Designing a minibinder against PaaJ

The target is PaaJ, a phenylacetate-CoA oxygenase subunit from a Bacteroidota bacterium, and the sequence used here may be just one domain of it. Its binding site combines several loops with parts of helices and strands, mixing hydrophobic side chains with charged ones.

Target sequence: MNLTPAQVREWLKPIPDPELPSVSIVDMGLIGDIRVAEGKVQVELIPTFAGCPAIALLKSQISERLKAAGIEAEVFVSYQRAWTPERMSPAAWEGLRKAGFAVPRHLSSDPERLFSEVSCPRCGSEAVSLTSPFGPTACRAIFRCHACGEAFELFKPPV

Starting minibinder: SKRRRLRRLVVIYLREQIRIDQADYDRLRAEAPTSPEARGMAIQARRRIDRAKEWLAKYEELLNQ

In silico complex, binder last:
């Protein structure tokens, strides 16, 4: 039975994003092209930013997952492609919402629009304000809802 | 005003993002001669720095009016 790139991608799907454990690395768009030739697999990794401290961890997790399935693979960081939020699947955005994150209503390169188009993930109110443009990590921001009083985090992809 | 407060927070965000990306760029540049991965990542970090600086200039001008 011959492996396909789609089958390999499905095998990788259970691997969680190290920053956002409720979301698959596949759904986050961290997995680029997969090439399968003569029993060997090459997996392109597209990290969310150049200084991502988890690159070595992700390479190890991908390799170990595939090795456990009997697949020998080389994992390499993309030379040509930058990660963008358009790479995230609907399941990634839903996983963030289920984990209690706010998500941007529209993806925008304009930071003011990005921070101003936010709804409370608990009650849905738009009566929210940005408290800090940074949360526990660079991809998070802290908001407060004035309707229900809840503090919450926005997931904001890198610019 | 609420708009001006948001813009001040945006400026803080952009300055910190530039600082982080600059540190990444400097480290990756040192590795780039022997690493195609580091070269690619350095190019991407530089592009993010340039974009953030363009937005920063816009917001700094708006706040000075």
């Amino acid at each position: 039975m011959n492996l396909t790139p789609a089958q390999v991608r499905e095998w990788l799907k259970p691997i969680p994003d190290p920053e956002l454990p409720s979301v698959s690395i596949v759904d986050m768009g961290l997995i680029g092209d997969i090439r399968v030739a003569e029993g060997k697999v090459q997996v392109e990794l597209i990290p969310t930013f150049a200084g991502c401290p988890a690159i070595a961890l992700l390479k190890s997790q991908i390799s170990e997952r595939l090795k456990a399935a009997g697949i020998e693979a080389e994992v390499f960081v993309s030379y040509q492609r930058a990660w963008t939020p358009e790479r995230m699947s609907p399941a990634a955005w839903e996983g963030l919402r289920k984990a209690g994150f706010a998500v941007p209503r529209h993806l925008s390169s304009d930071p003011e629009r990005l921070f101003s188009e936010v709804s409370c993930p608990r009650c849905g109110s738009e009566a929210v304000s940005l408290t800090s443009p940074f949360g526990p990590t660079a991809c998070r921001a802290i908001f407060r809802c004035h309707a229900c009083g809840e503090a919450f985090e926005l997931f904001k992809p890198p610019v | 005003s609420k708009r001006r407060r948001l813009r001040r927070l945006v400026v803080i965000y952009l300055r910190e993002q530039i600082r982080i990306d600059q540190a990444d760029y400097d480290r990756l540049r040192a590795e780039a001669p022997t690493s195609p991965e580091a070269r690619g990542m350095a190019i991407q970090a530089r592009r993010r720095i340039d974009r953030a600086k363009e937005w920063l200039a816009k917001y700094e001008e708006l706040l000075n009016q």

The binder has 65 residues and meets the target with two helices. The first runs past target Pro111, Glu112, Phe115, Leu130 and Phe134, while the second reaches from around target Val77 to Ser109 and Asp110. Each mutant is made from the current lead, the best design so far, and its changes are kept only if it comes out ahead. Every structure and binding outcome here is computed rather than measured.

What happens with Arg7→His and Val10→Ile, both on the binder's first helix?

Result: The mutant comes out ahead of the starting design in the prediction and becomes the current lead. His7 trades arginine's salt bridge to target Glu112 for a hydrogen bond. Ile10 keeps valine's contacts with target Pro111 and Phe115 and also reaches Glu112. Its extra carbon may fill this patch better, though either change could be responsible.

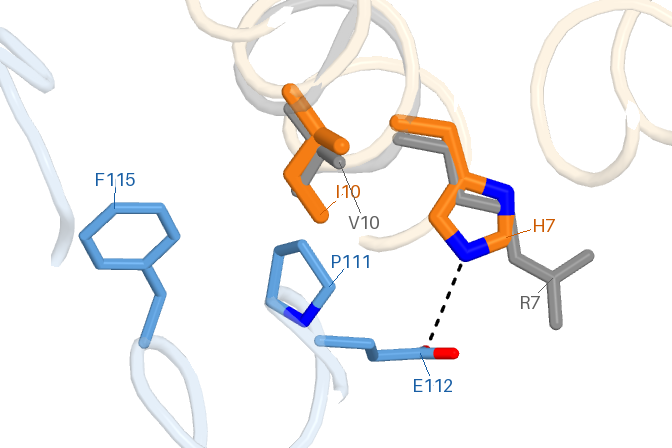
Val10→Ile and Arg7→His, with old side chains in gray, new ones in orange, and target Pro111, Glu112 and Phe115 in blue. Only one of the repeated predictions is pictured each time, with dashes for its possible hydrogen bonds; the discussion ignores those that don't recur across predictions.

How do Ile10→Met and Asp24→Glu fare on the same helix?

Result: They are predicted to destabilize the complex greatly. Glu24 reaches target Ala50 and Gly51 better than aspartate does, but binder positions 7 and 10 both stop packing against target Glu112. Flexible methionine may fit less snugly than branched isoleucine.

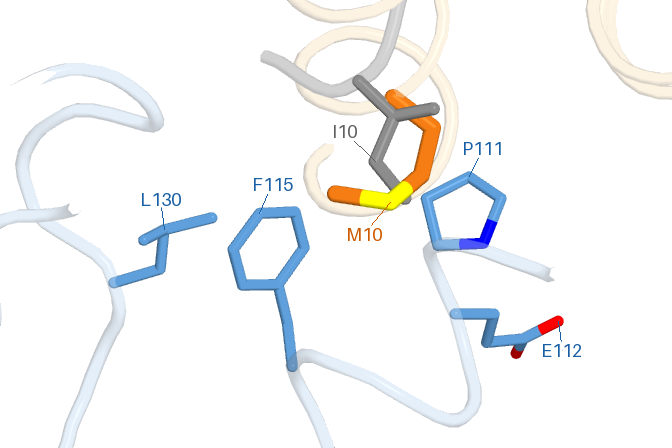
Ile10→Met beside target Pro111, Glu112, Phe115 and Leu130.

What about smaller rings on both helices, with Tyr13→His and Trp55→Tyr?

Result: This pair comes out behind in the prediction. Tyr55 preserves tryptophan's packing along target Ser109, Asp110 and Pro111, whereas His13 loses target Phe134. That missing aromatic contact is a plausible cause.

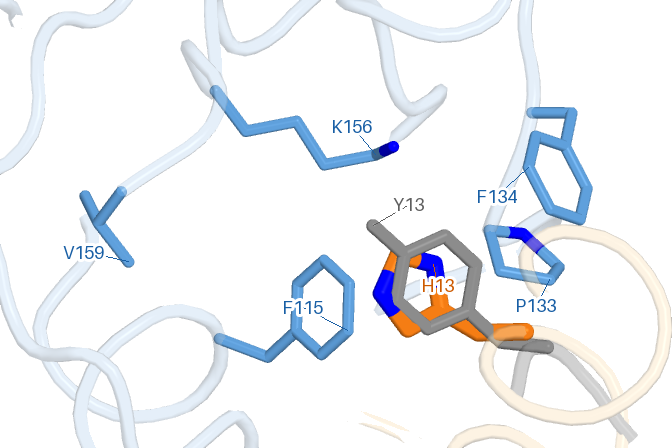
Tyr13→His among target Phe115, Pro133, Phe134 and Lys156.

What follows from replacing an arginine on each helix, with Arg3→Val and Arg47→Tyr?

Result: The changes are predicted to destabilize the complex. Val3 cannot form arginine's salt bridge to target Glu112, and binder His7 no longer rests against that glutamate. Position 47 has no lasting target contact either way, so the lost charge pair is the likelier explanation.

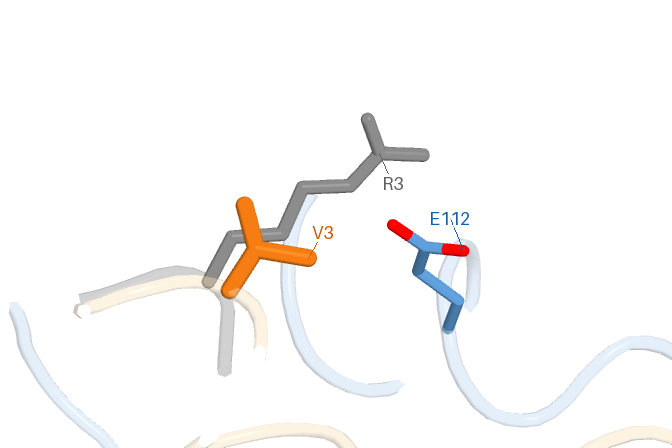
Arg3→Val next to target Glu112.

How does the second helix respond to Arg51→Leu and Tyr59→Phe?

Result: The mutant comes out about level with the current lead in the prediction. Phe59 gives up hydrogen bonds to target Asp110 and the Glu112 backbone but still lies against Pro111 and Glu112, suggesting that the ring matters more than its hydroxyl. Position 51 only grazes the target before and after.

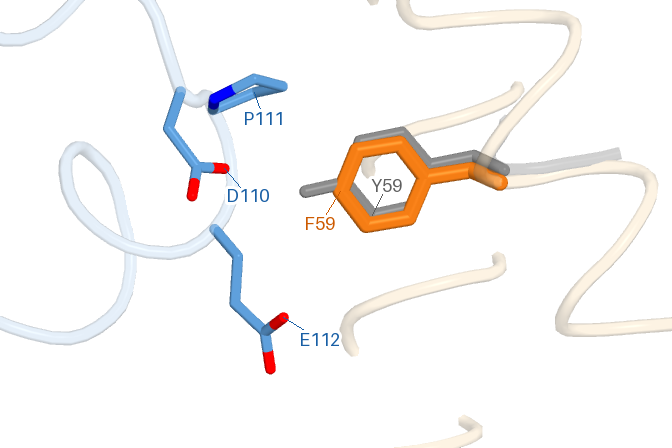
Tyr59→Phe with target Asp110, Pro111 and Glu112.

What do Arg3→Lys and Trp55→Leu do together?

Result: The prediction puts them behind. Lys3 retains the salt bridge to target Glu112. Leu55 keeps only target Pro111, losing Ser109 and Asp110, and binder Leu14 also slips off Pro111. A broad aromatic ring probably covers this stretch better than leucine.

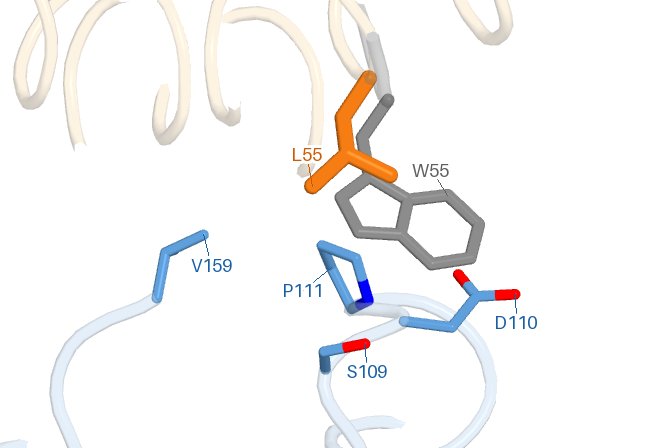
Trp55→Leu beside target Ser109, Asp110 and Pro111.

What is the effect of Arg3→Glu and Leu14→Tyr on the first helix?

Result: They are predicted to destabilize the complex severely. Tyr14 touches target Pro111 just as leucine does, but Glu3 puts a negative charge beside target Glu112. Turning a salt bridge into a repulsion is the likely cost.

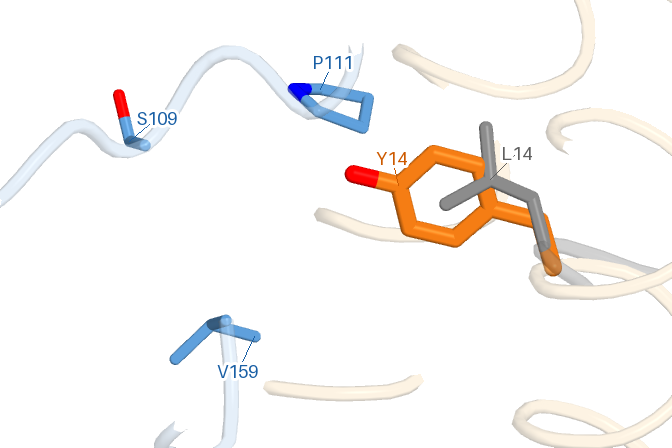
Leu14→Tyr near target Ser109, Pro111 and Val159.

Do Glu16→Gln and Arg51→Lys, one on each helix, make a difference?

Result: Predicted stability is essentially unchanged. Gln16 leans on target Phe134 as glutamate does, so that contact seems not to need a charge. Lys51 settles against target Ser109, which arginine only brushes, without evident benefit.

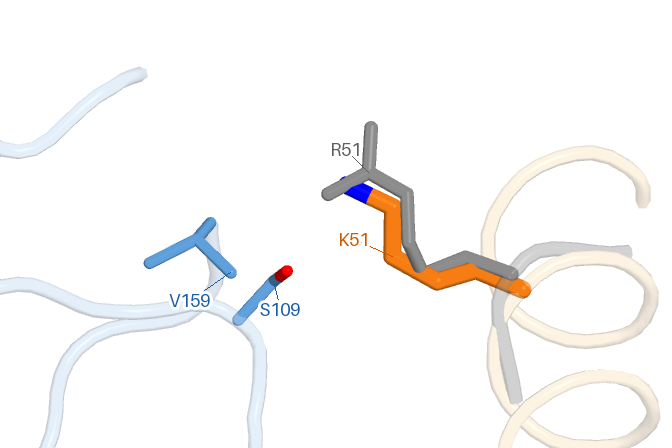
Arg51→Lys with target Ser109 and Val159.

Where do Ile10→Asp and Arg51→Tyr leave the design?

Result: It comes out far behind in the prediction. The binder cannot be placed reliably on the target, so its new contacts are unknown. Ile10 sits against target Pro111, Glu112 and Phe115, and aspartate there would presumably bury a charge next to another acid.

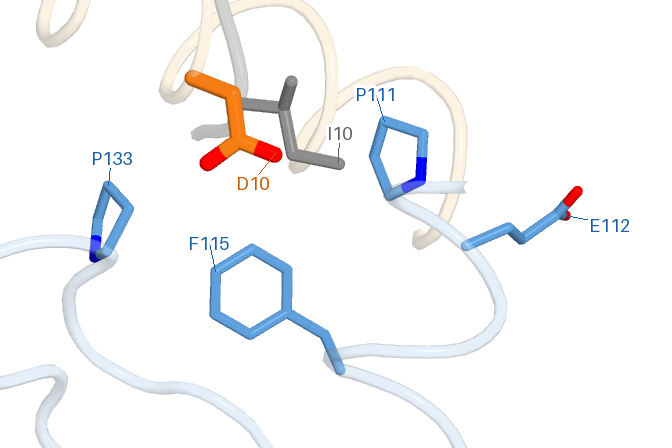
Ile10→Asp with target Pro111, Glu112, Phe115 and Pro133.

What if Trp55→Tyr is paired with Glu61→Gly, farther along the second helix?

Result: This combination is predicted to stabilize the complex, and it becomes the current lead, retaining His7 and Ile10. Tyr55 covers target Ser109, Asp110 and Pro111 without tryptophan's hydrogen bond to the Ser109 backbone. Position 61 has no steady partner on the target before or after.

Elsewhere, binder Tyr13 gains target Pro111 and binder Arg48 gains target Pro158 and Val159, while binder His7, Pro36 and Met41 lose some packing. The smaller ring may let the helices settle differently, although Gly61 could contribute. This also points to His13 as the trouble in the earlier Tyr55 mutant.

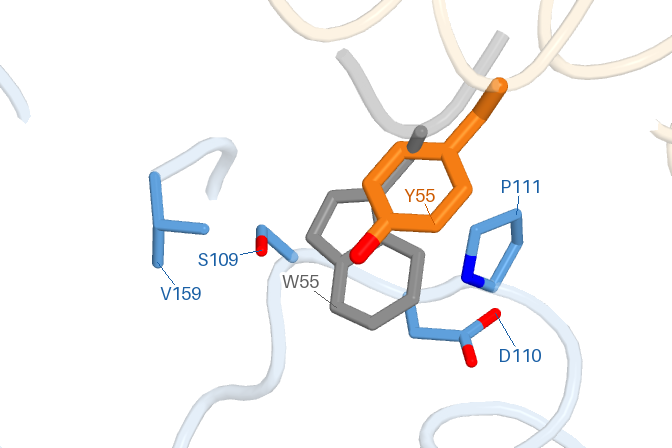
Trp55→Tyr beside target Ser109, Asp110, Pro111 and Val159.

How does Leu9→Phe on the first helix fare alongside the reversal Tyr55→Trp?

Result: The mutant falls far behind the new lead in the prediction. Phe9 extends from target Leu130 to Thr131 and Pro133, and Trp55 recovers its hydrogen bond. However, binder Arg5 loses its bond to the target Leu130 backbone, and binder Tyr13 and Arg48 lose target Pro111 and Val159, respectively. The added bulk may displace these neighbors.

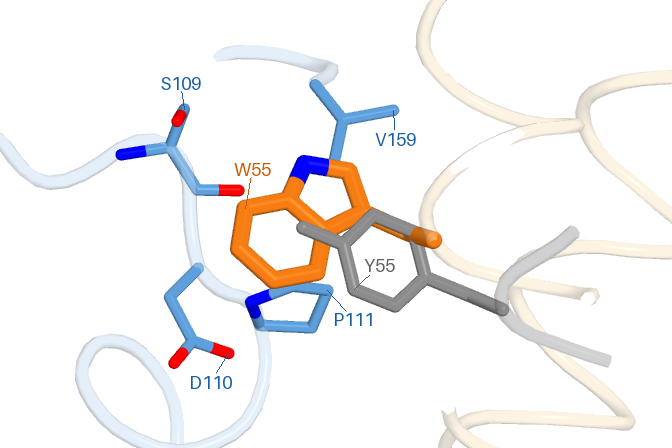
Tyr55→Trp beside target Ser109, Asp110, Pro111 and Val159.

What about Ile43→Lys and Gln44→Leu, adjacent on the second helix?

Result: A large destabilization of the complex is predicted. Position 44 switches from target Ala50 to Ala82, and binder Arg48 loses target Val159. Position 43 makes no regular target contact in either form. The contacts do not clearly explain so large a drop.

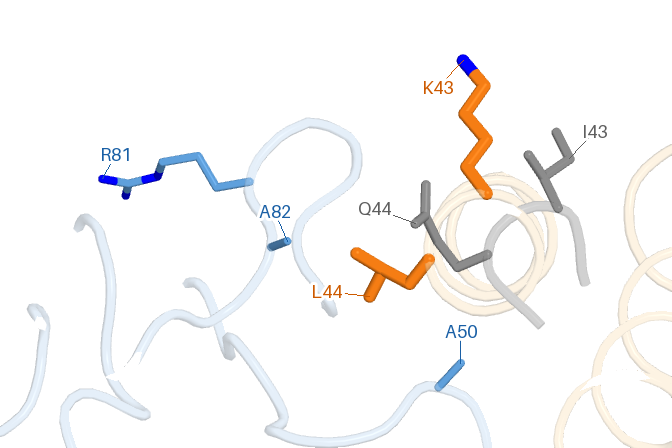
Gln44→Leu and Ile43→Lys with target Ala50, Arg81 and Ala82.

What comes of combining Arg3→Lys with Leu9→Phe?

Result: In the prediction, this mutant trails by a wide margin. Lys3 still pairs with target Glu112 and Phe9 adds target Pro133, but binder Arg48 leaves target Pro158 and Val159. Both Phe9 mutants fare badly, which casts suspicion on the larger side chain without isolating it.

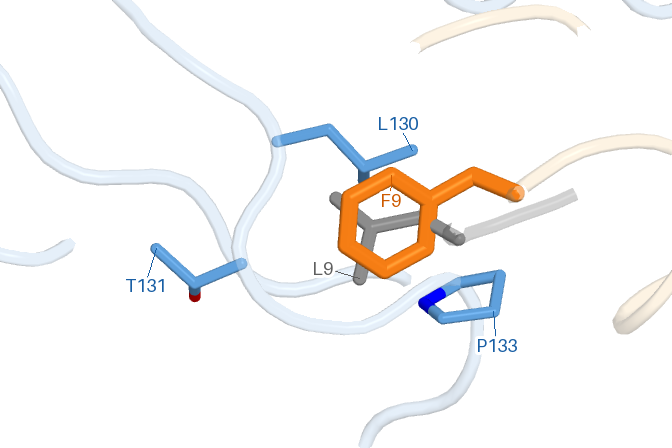
Leu9→Phe next to target Leu130, Thr131 and Pro133.

What happens when Gln17→Ala and Ile20→Val shorten two side chains on the first helix?

Result: The pair is predicted to destabilize the complex sharply. Both original residues skim target Phe134 and Ala138, and neither replacement holds a contact. Binder Tyr13, Leu14 and Tyr59 all lose target Pro111, so these lightly touching residues may help position the rest.

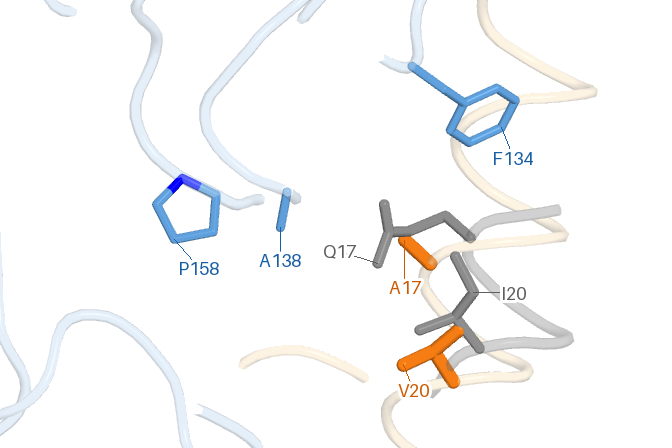
Gln17→Ala and Ile20→Val near target Phe134, Ala138 and Pro158.

How do Ile10→Arg and, early in the second helix, Glu37→Trp turn out?

Result: They come out behind in the prediction. Arg10 loses target Phe115, while Trp37 exchanges the salt bridge to target Lys59 for contacts with Pro47 and Cys52. The whole binder shifts, and its Arg3, Arg5 and His7 lose their polar links to the target. The new packing apparently cannot make up for this.

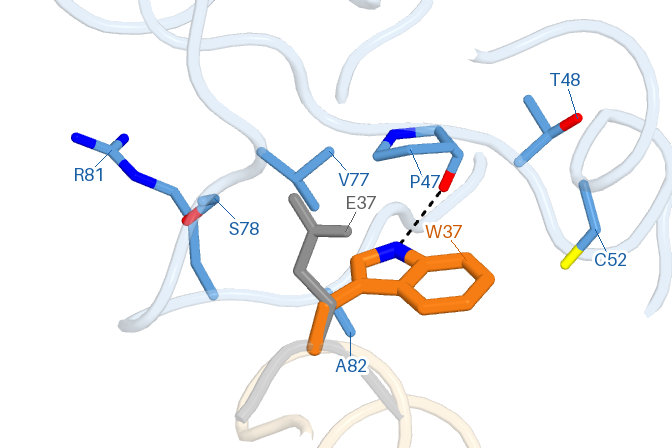
Glu37→Trp near target Pro47, Cys52 and Val77, with the old binder overlaid on the new pose.

What is the effect of His7→Ile with Arg51→Ser?

Result: The prediction places this mutant far behind. Ile7 cannot hydrogen-bond to target Glu112. In the current lead, binder Arg51 touches target Ser109 and bonds to the Val159 backbone, and the short serine does neither. Position 51 tolerates changes in the previous lead, where it is less engaged, but here either loss could matter.

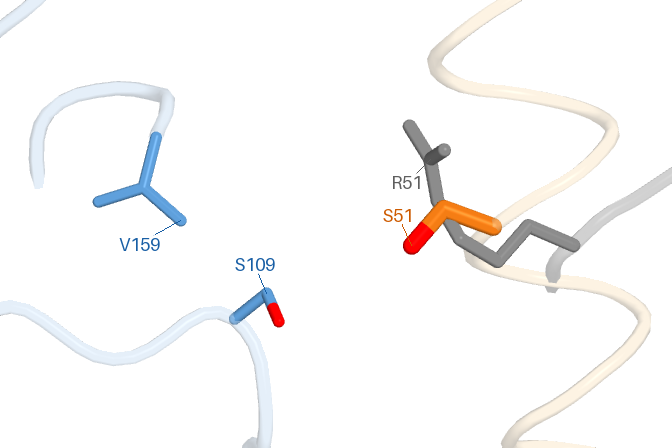
Arg51→Ser with target Ser109 and Val159.

Where does Tyr13→Gln with Tyr55→Trp land?

Result: It lands far behind in the prediction. Gln13 keeps target Phe115, Pro133 and Phe134 but loses Pro111 and Lys156, probably because it lacks the ring's broad surface. Trp55 again bonds to target Ser109, while binder Arg48 loses target Pro158 and Val159, so the reversal may share the blame.

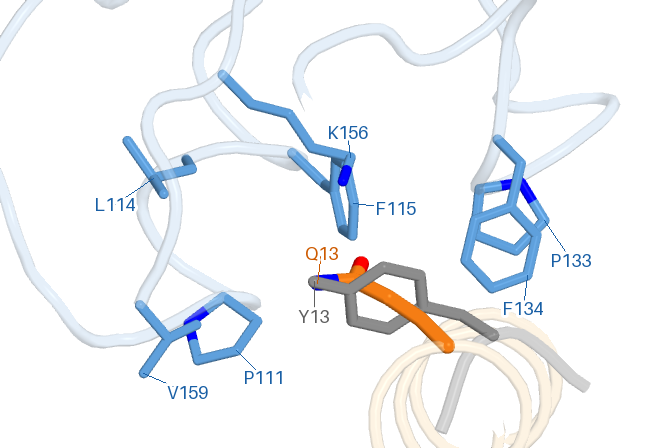
Tyr13→Gln among target Pro111, Phe115, Pro133, Phe134 and Lys156.

What if Glu16→Tyr adds one ring while Tyr55→Ser removes another?

Result: The changes are predicted to destabilize the complex heavily. Tyr16 simply keeps the contact with target Phe134. Ser55 loses target Ser109 and Asp110 and hardly reaches Pro111, which binder Tyr13 and Leu14 also release. Serine seems too small for this surface.

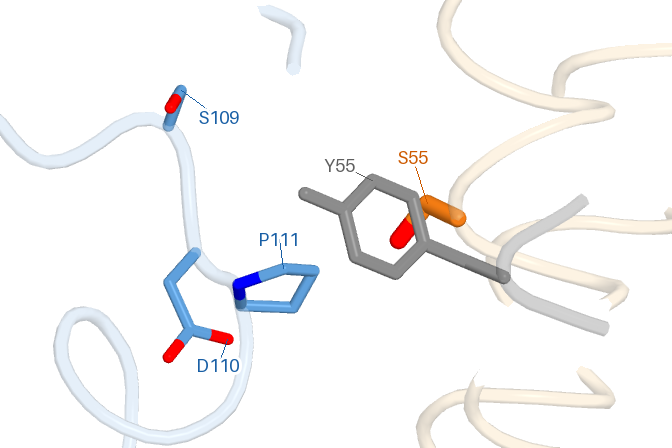
Tyr55→Ser beside target Ser109, Asp110 and Pro111.

How do Gln17→Thr on the first helix and Pro36→Arg on the second perform?

Result: The mutant comes out behind in the prediction. Unlike proline in the current lead, Arg36 packs against and hydrogen-bonds to target Tyr79. Thr17, however, loses glutamine's light contacts with target Ala138 and Pro158. Its shorter reach or poorer fit to a helix may outweigh the gain.

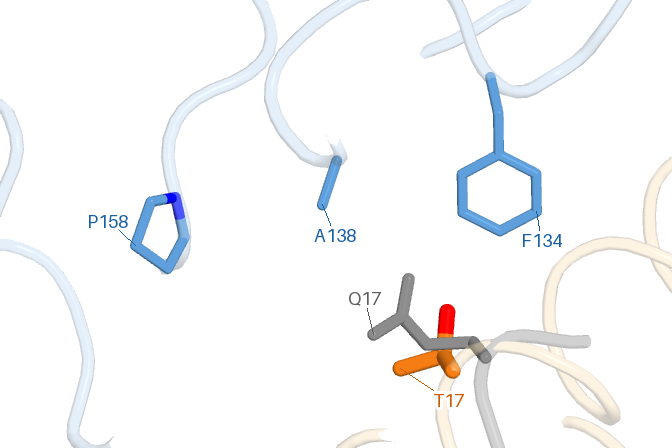
Gln17→Thr near target Phe134, Ala138 and Pro158.

The best design overall carries Arg7→His, Val10→Ile, Trp55→Tyr and Glu61→Gly. It comes out far ahead of the starting design in the prediction, with a confidently modelled interface.

Final sequence: SKRRRLHRLIVIYLREQIRIDQADYDRLRAEAPTSPEARGMAIQARRRIDRAKEYLAKYEGLLNQ

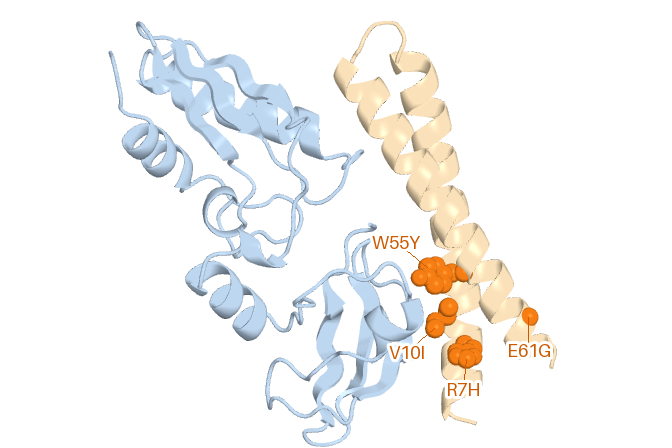
The whole final complex, with the target in pale blue, the binder in pale orange, and side chains that differ from the start as orange spheres.

Because the changes come in pairs, lessons about single positions are inferences. The predictions favor a binder that surrounds target Pro111 and Phe115 with well-fitted hydrophobic groups. That means isoleucine at position 10, leucine at 14, a tyrosine at 13 that spans across to target Phe134, and aromatic rings at 55 and 59. Tyrosine looks best at 55, while phenylalanine appears adequate at 59.

Around that core, the favored binder offers target Glu112 a positive charge from position 3 and a hydrogen bond from position 7. Binder Glu37 pairs with target Lys59, and binder Arg5 bonds to the target Leu130 backbone. Binder Arg48 lies on target Pro158 and Val159, contacts that many losing mutants disturb.

The predictions argue against acids at binder positions 3 and 10, methionine or arginine at 10, phenylalanine at 9, and smaller side chains than the final ones at 13, 17, 20 and 55. They favor keeping the core and its polar anchors seated together over adding contacts at their expense.